# Side-chain changes in a minibinder directed at a Bacteroidota acyltransferase

The target was an acyltransferase from Bacteroidota, possibly a single domain of the protein.

Target sequence: MILNRLFRKIRTSIFLHGLKEKGKYISLFFPLTIEGKSNVSIGSNTGIGSYVHIWGGGGVKIGSNVLIAAHCCITSLGHNYHSSKIREGSMISKSVSIEDDVWLGYNVTVLPGVTIGKGSVIGAGSVVCSDIPPYSIAVGNPAKVIKRRIM

Starting binder sequence: DNEEAKEMIKEIRDYFESVDDVEEVDLDELKEEYKDMEEEEVDGVSGGAYEDGDDLYIVLSEDGKTYRARVN

In silico complex, binder last:
């Protein structure tokens, strides 16, 4: 028990080394992947589930008190599909912002350039293609607001 | 378990090899200052961690020498 806790604490600390910024009390569930760590920020009290993949090359800012459930994909990178050949398309690089107190359900995909506003909840399996206003509940592919959170 | 401790020590050793600011320290002085330091030993190699304010330090003791590095 003590060894398992120490191991997870050390593993988490080593894994978070190289982030652009990091808060305190970040919980990670391995395995997970963060590419482009020097462009990724994670706030305090944020938890990230297993099998999450973050493509940070275009910038990813994750706020404080955020919950990212398992199997989410957050990408700031993509490829232009207007080229006659896909492999010849230029790379799209647009930052992603997940603001404080956001909850991403299981298997959510967040696409380049999206901002998910403070306190919003994204239903499991959703694909977020455009900004989500604060304190909103959004679901689907593409994700759409279905109601506001009652605060 | 012995295998989890070996993996932890390997990850600490790999981290120390990847960073530039590893500092050699006196283990007895470190333990006296940080009495709540957590550590695990396997085959004469010890890995551990302690906090100082907002900073987390990881520690490796091997061959009679002790090293530490901050992990922000």
């Amino acid at each position: 028990m003590i060894l398992n806790r120490l191991f997870r604490k050390i593993r988490t600390s080593i894994f978070l080394h190289g982030l652009k910024e990091k808060g305190k009390y970040i919980s990670l569930f391995f395995p997970l992947t963060i590419e482009g760590k020097s462009n990724v920020s994670i706030g305090s009290n944020t938890g990230i589930g297993s099998y999450v993949h973050i493509w940070g090359g275009g910038g990813v800012k994750i706020g404080s008190n955020v919950l990212i459930a398992a199997h989410c994909c957050i990408t700031s990178l993509g490829h232009n599909y207007h080229s006659s050949k896909i492999r010849e398309g230029s790379m799209i690089s647009k930052s992603v912002s997940i603001e404080d107190d956001v909850w991403l359900g299981y298997n959510v995909t967040v696409l380049p350039g999206v901002t998910i506003g403070k306190g919003s909840v994204i239903g499991a399996g959703s694909v977020v293609c455009s900004d989500i206003p604060p304190y909103s509940i959004a679901v689907g592919n593409p994700a759409k607001v279905i109601k506001r959170r009652i605060m | 378990d012995n295998e989890e401790a070996k993996e932890m020590i390997k990850e600490i050793r790999d981290y120390f090899e990847s960073v530039d600011d590893v500092e050699e320290v006196d283990l007895d002085e470190l333990k006296e200052e940080y009495k709540d330091m957590e550590e695990e030993e396997v085959d004469g190699v010890s890995g551990g961690a302690y906090e100082d304010g907002d900073d987390l330090y990881i520690v490796l003791s091997e061959d009679g020498k002790t090293y530490r590095a901050r992990v922000n």

All structures and binding outcomes described here were computational predictions, and none was measured.

## The first helix and first strand

In the first mutant, E4V was predicted to raise binding. Glu4, in the binder's first helix, had only grazed target Leu3 and Phe7, whereas valine packed against both, probably because a branched hydrocarbon suited these nonpolar side chains better than a carboxylate. Binder Glu38 also gained a salt bridge to target Arg5. This mutant became the parent sequence.

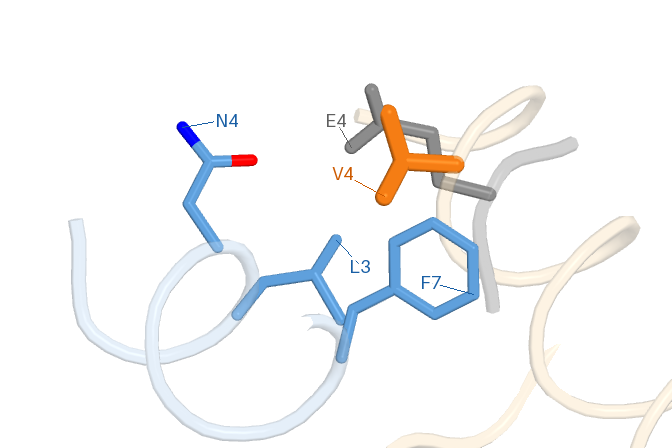
The E4V change beside target Leu3, Asn4 and Phe7, with the old side chain in gray, the new one in orange and target residues in blue. Here and below, any dashes link polar atoms that lie close in one sampled model; the text counts only contacts that most of the models share.

Checked in silico, E11M with E39L looked like an upgrade, and both were carried forward. Met11 kept the glutamate's contacts with target Phe7 and Arg11 but gave up its salt bridge to the arginine. In the first strand, Glu39 had brushed target Leu6, while Leu39 made no lasting contact. The bridge from binder Glu38 to target Arg5 also disappeared, so the contacts offered no clear explanation.

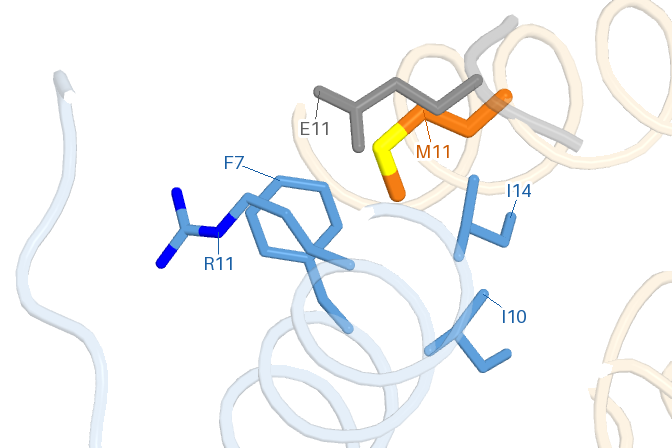
The E11M change with target Phe7, Ile10, Arg11 and Ile14.

Introduced into the parent sequence, the reversion M11E roughly preserved predicted binding and was not adopted. Glutamate touched the same target residues as methionine and recovered the bridge to target Arg11, which binder Glu7 now also engaged. Either side chain appeared acceptable, suggesting that the preceding gain owed more to E39L.

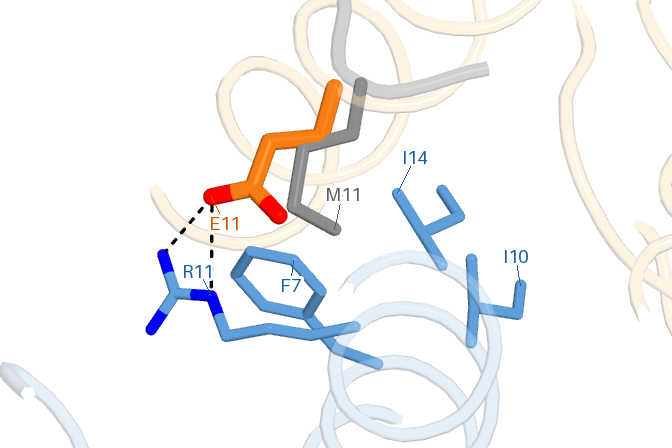
The M11E change with target Phe7, Ile10, Arg11 and Ile14.

Calculations indicated that E7H with E40M disfavored complex formation. His7 in the helix still lay against target Phe7, and Met40 in the strand against target Leu3, as the glutamates had. Binder Met8, however, lost contact with target Phe7, a possible cause that could not be assigned to either change.

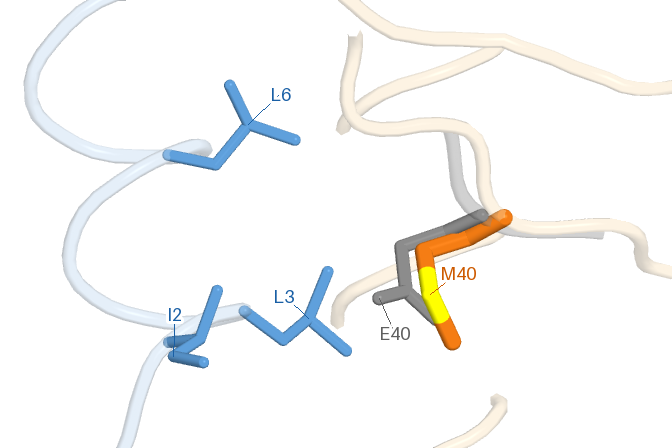
The E40M change with target Ile2, Leu3 and Leu6.

Relative to the parent sequence, E40D with L56N was likely to be severely detrimental to binding. The shorter Asp40 left target Leu3 and only skimmed target Leu6, while Asn56, in the third strand, lost the leucine's contact with target Lys9. Binder Met8 also parted from target Leu3. A new salt bridge between binder Glu38 and target Lys9 apparently could not replace this packing.

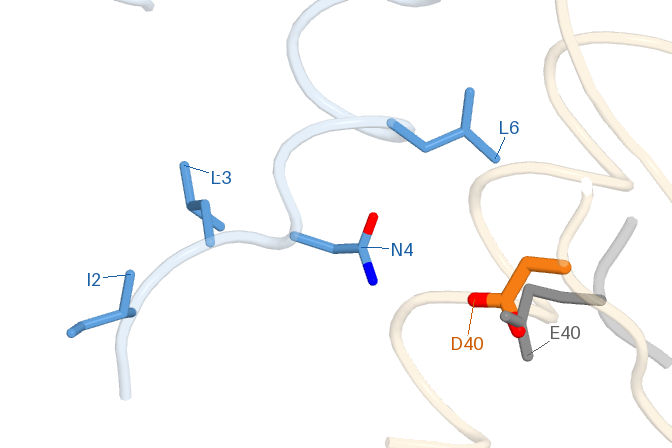
The E40D change with target Ile2, Leu3, Asn4 and Leu6.

## Residues facing target Leu6 and Ile10

Here M8F lowered predicted binding. Met8 had reached from the helix to target Leu3, Leu6, Phe7 and Ile10, but phenylalanine retained only the last two. The binder shifted, gaining contacts elsewhere while its Val4 and Glu7 lost theirs. A rigid ring probably fitted this surface less well than flexible methionine.

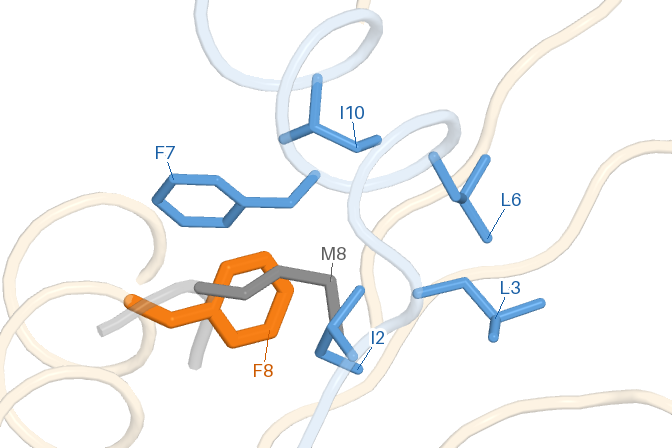
The M8F change with target Ile2, Leu3, Leu6, Phe7 and Ile10.

When modelled, A49W looked like a major downgrade. Ala49, in the second strand, had rested against target Ile10, and with tryptophan the binder could no longer be placed reliably. The site presumably lacked room for an indole ring.

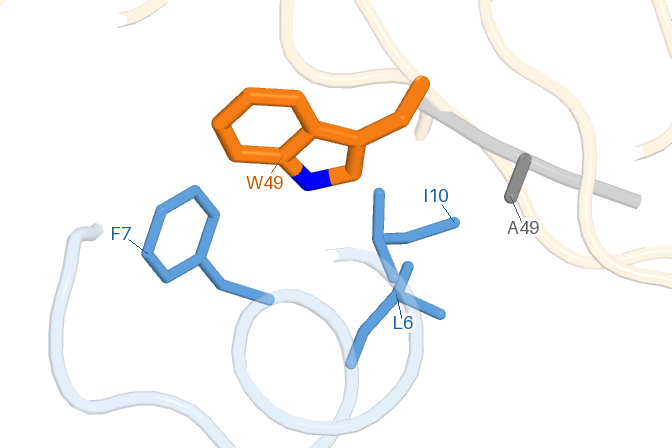
The A49W change with target Leu6, Phe7 and Ile10.

Built into the parent sequence, E7K and E38D left computed binding about the same and were not retained. Lys7 still met target Phe7, and Asp38 still met target Leu6. The tolerated charge reversal suggested that position 7 touched the ring mainly through its aliphatic stem.

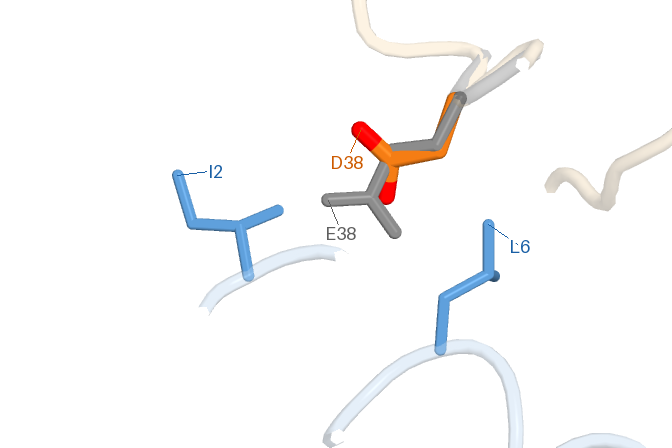
The E38D change with target Ile2 and Leu6.

## Residues facing target Ile14 and His17

Calculations indicated that Y15F favored complex formation, and it entered the parent sequence. Phenylalanine preserved the tyrosine's packing from the helix against target Ile14 and His17 but lost its hydrogen bond to the histidine. Binder Glu38 regained its bridge to target Arg5. The ring seemed to be what mattered, and the hydroxyl may not have repaid the cost of shedding water.

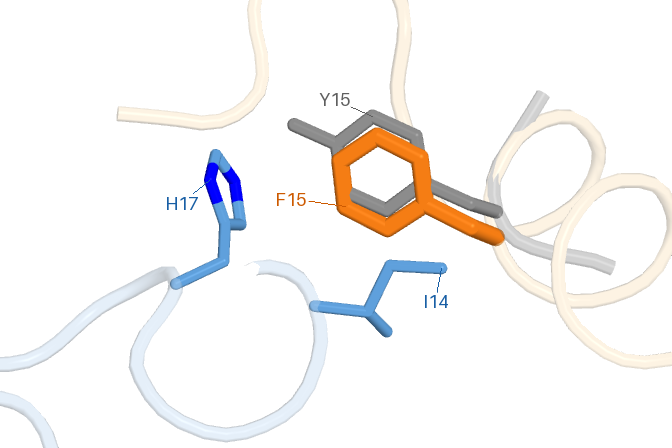
The Y15F change with target Ile14 and His17.

The combination of M11E and I58A was predicted to be highly detrimental to binding, yielding no dependable arrangement of the complex. Met11 had contacted target Phe7 and Arg11, and Ile58, in the third strand, target Ile10 and Ile14. Since M11E alone had been neutral earlier, truncation of Ile58 was the stronger suspect, although the changes may have compounded each other.

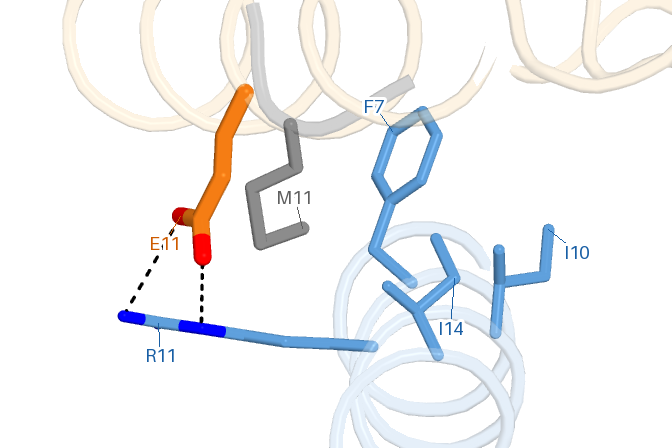
The M11E change, made alongside I58A, with target Phe7, Ile10, Arg11 and Ile14.

In the next mutant, A5E with I58A reduced predicted binding. Helix position 5 stayed marginal, grazing target Met1 instead of Leu3, while Ala58 held neither target isoleucine. Binder Met11 picked up both, but binder Met8 lost target Leu6 and Ile10. This again suggested a need for nonpolar bulk at position 58, without isolating it.

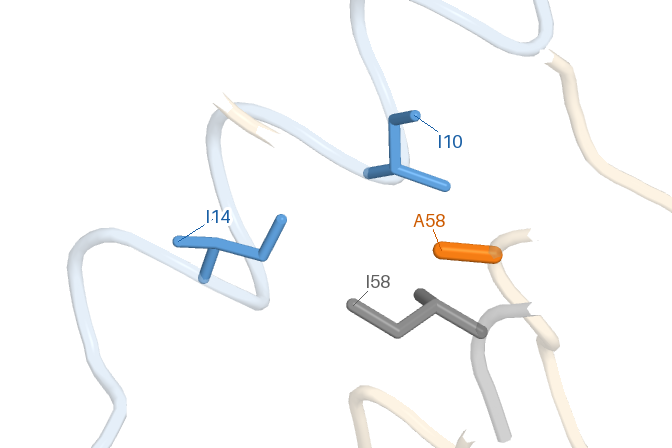
The I58A change with target Ile10 and Ile14.

On computation, V71Y appeared to be a large downgrade. Val71, in the binder's terminal loop, had packed against target Ser13 and Ile14, with a backbone hydrogen bond to target His17. Tyrosine bonded to the backbone of target Ser13 and reached target Leu16, His17 and Lys22, but gave up Ile14 and the original bond. Binder Ile58 also lost target Ile10, so the larger residue may have disturbed the central packing.

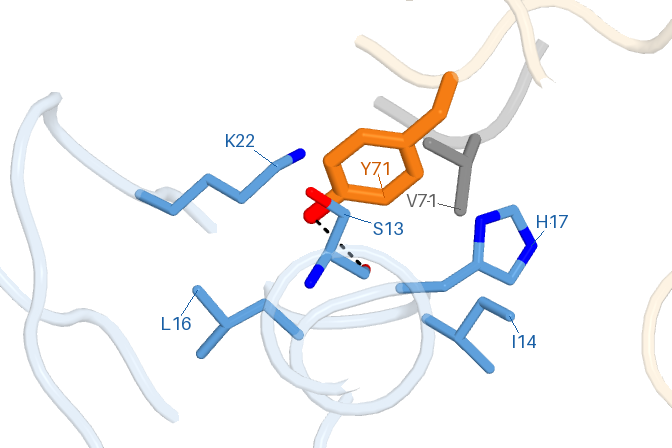
The V71Y change with target Ser13, Ile14, Leu16, His17 and Lys22.

## The helix face and third strand

Engineered into the parent sequence, V4F with L56Q loosened modelled binding. Phe4 touched target Leu3 and Phe7, as valine had, while Gln56 left target Lys9 and only brushed target Ser13. As in the mutant containing L56N, binder Glu38 bridged to target Lys9 and binder Met8 lost target Leu3. The repetition pointed toward a polar amide at position 56 as a liability, though V4F may have contributed.

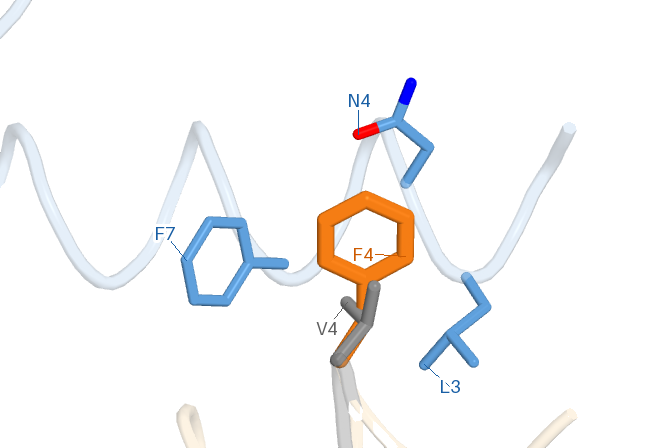
The V4F change with target Leu3, Asn4 and Phe7.

According to the calculations, F15Q strongly disfavored complex formation. Glutamine abandoned target Ile14 and His17 for target Phe7 as the binder moved. Despite new contacts elsewhere, binder Val4 and Glu7 lost target Phe7, and binder Met8 lost target Ile10. The aromatic ring had probably held the helix in register.

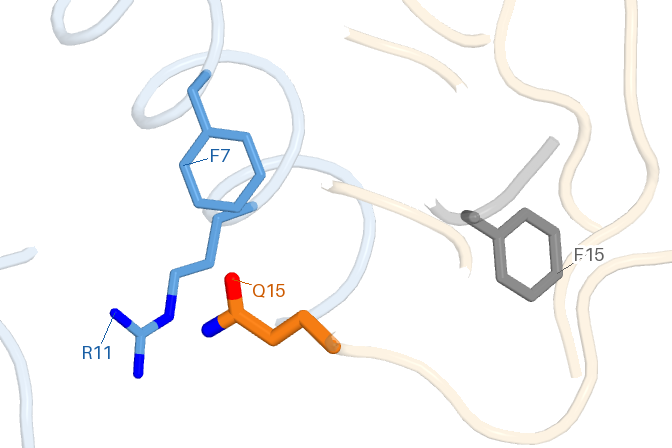
The F15Q change with target Phe7 and Arg11, the old binder being superimposed on the new pose.

Together, L56Y and I58L were likely to benefit binding, and both joined the parent sequence. Tyr56 kept the leucine's contact with target Lys9 and extended to target Ser13. Leu58 met target Ile10 and Ile14, as isoleucine had, preserving nonpolar bulk in a different shape.

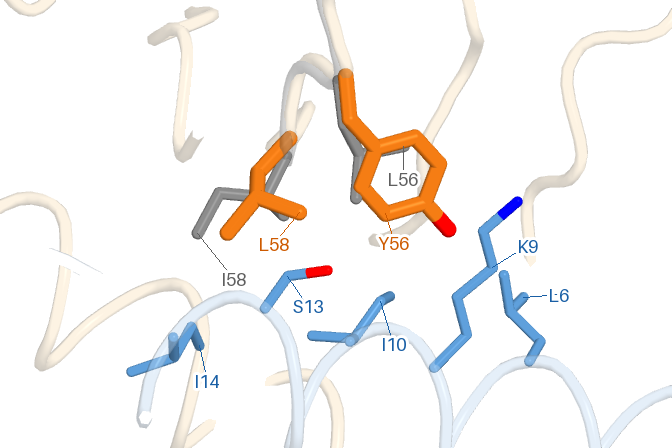
The L56Y and I58L changes with target Leu6, Lys9, Ile10, Ser13 and Ile14.

Here E7L with V71D weakened predicted binding. Leu7 maintained the contact with target Phe7. Asp71 kept the backbone bond to target His17 and added a hydrogen bond to target Ser13, but lost target Ile14. That nonpolar contact may have been worth more than the new bond, although the changes were not separated.

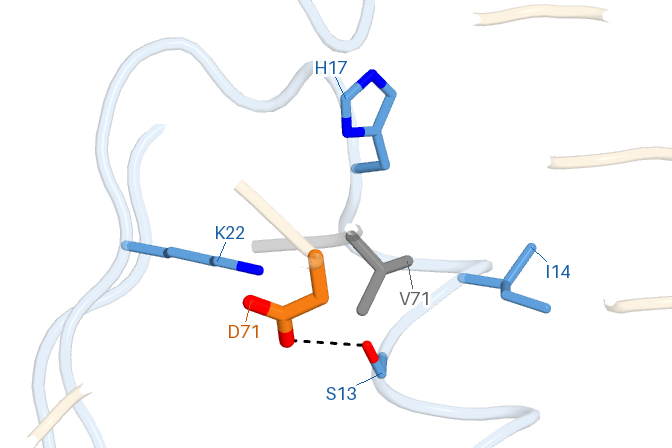
The V71D change with target Ser13, Ile14, His17 and Lys22.

Assessed in silico, E7D with M11Q looked like a severe downgrade, and no trustworthy complex emerged. Both original helix residues had lain against target Phe7, with Met11 also touching target Arg11. Shortening one while making the other polar may have left the ring poorly covered, but glutamate had once been tolerated at position 11, so polarity alone was an insufficient explanation.

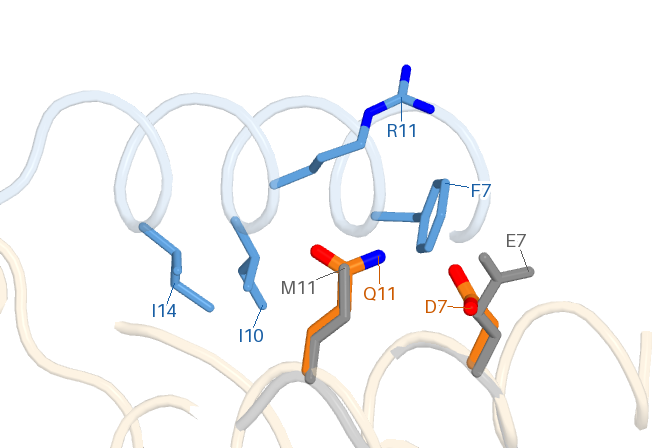
The M11Q and E7D changes with target Phe7, Ile10, Arg11 and Ile14, the mutant being superimposed on the parent's pose.

## The third strand and terminal loop

Placed in the parent sequence, the reversion Y56L essentially preserved predicted binding, and tyrosine was kept. Leucine retained target Lys9 but lost target Ser13, while binder Glu51 gained packing against the lysine. Either residue could apparently cover the lysine's hydrocarbon stem, implying that I58L had supplied more of the earlier gain.

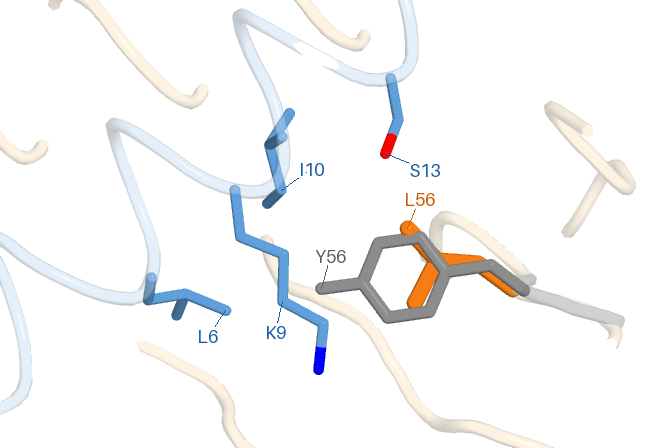
The Y56L change with target Leu6, Lys9, Ile10 and Ser13.

Calculations showed E40M with N72W to disfavor complex formation. Met40 kept the contact with target Leu3. The terminal Asn72 had scarcely reached target Lys22, whereas tryptophan lay against target Ser13, Leu16 and Lys22, and binder Val71 lost target Ile14. That loss was a plausible cause, but E40M had also appeared in an earlier mutant predicted to be weaker.

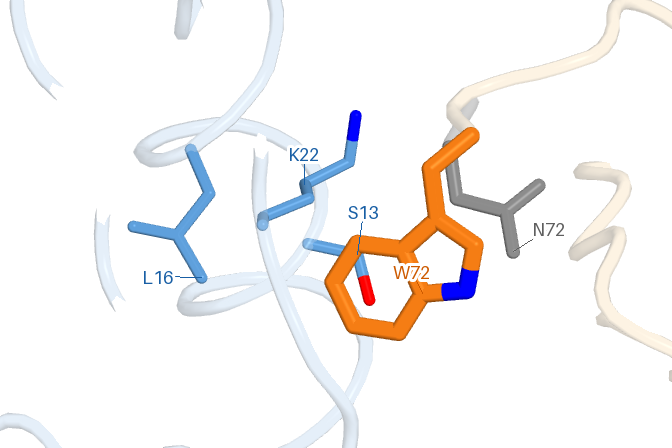
The N72W change with target Ser13, Leu16 and Lys22.

## The interface as a whole

The best design carried E4V, E11M, Y15F, E39L, L56Y and I58L. It was predicted to bind far better than the starting binder, with a confidently modelled interface.

Final binder sequence: DNEVAKEMIKMIRDFFESVDDVEEVDLDELKEEYKDMELEEVDGVSGGAYEDGDDYYLVLSEDGKTYRARVN

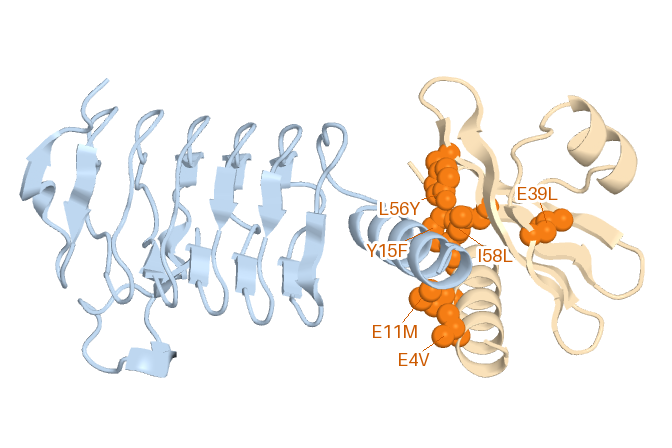
The final complex, with the target in pale blue, the binder in pale orange and side chains differing from the start as orange spheres.

The predictions favored well-fitted nonpolar side chains along the helical target surface formed by Leu3, Leu6, Phe7, Ile10 and Ile14. On the binder's helix, this meant valine at position 4, flexible methionine at 8 and phenylalanine at 15, with Ile12 also contacting target Ile10. On its strands and terminal loop, it meant a small residue at 49, leucine or tyrosine at 56, leucine at 58 and compact valine at 71. Position 11 accepted methionine or glutamate, and position 7 appeared to accept either charge on a long side chain. Salt bridges from binder Glu51 and Asp54 to target Lys9 and Lys24 persisted, though their value went untested.

The predictions argued against larger rings at binder positions 8, 49 and 71 and against glutamine at 15. Less directly, they disfavored alanine at 58, amides at 56, replacement of Glu40, and E7D combined with M11Q. Added polar or peripheral contacts generally did not make up for lost packing against the target's nonpolar surface.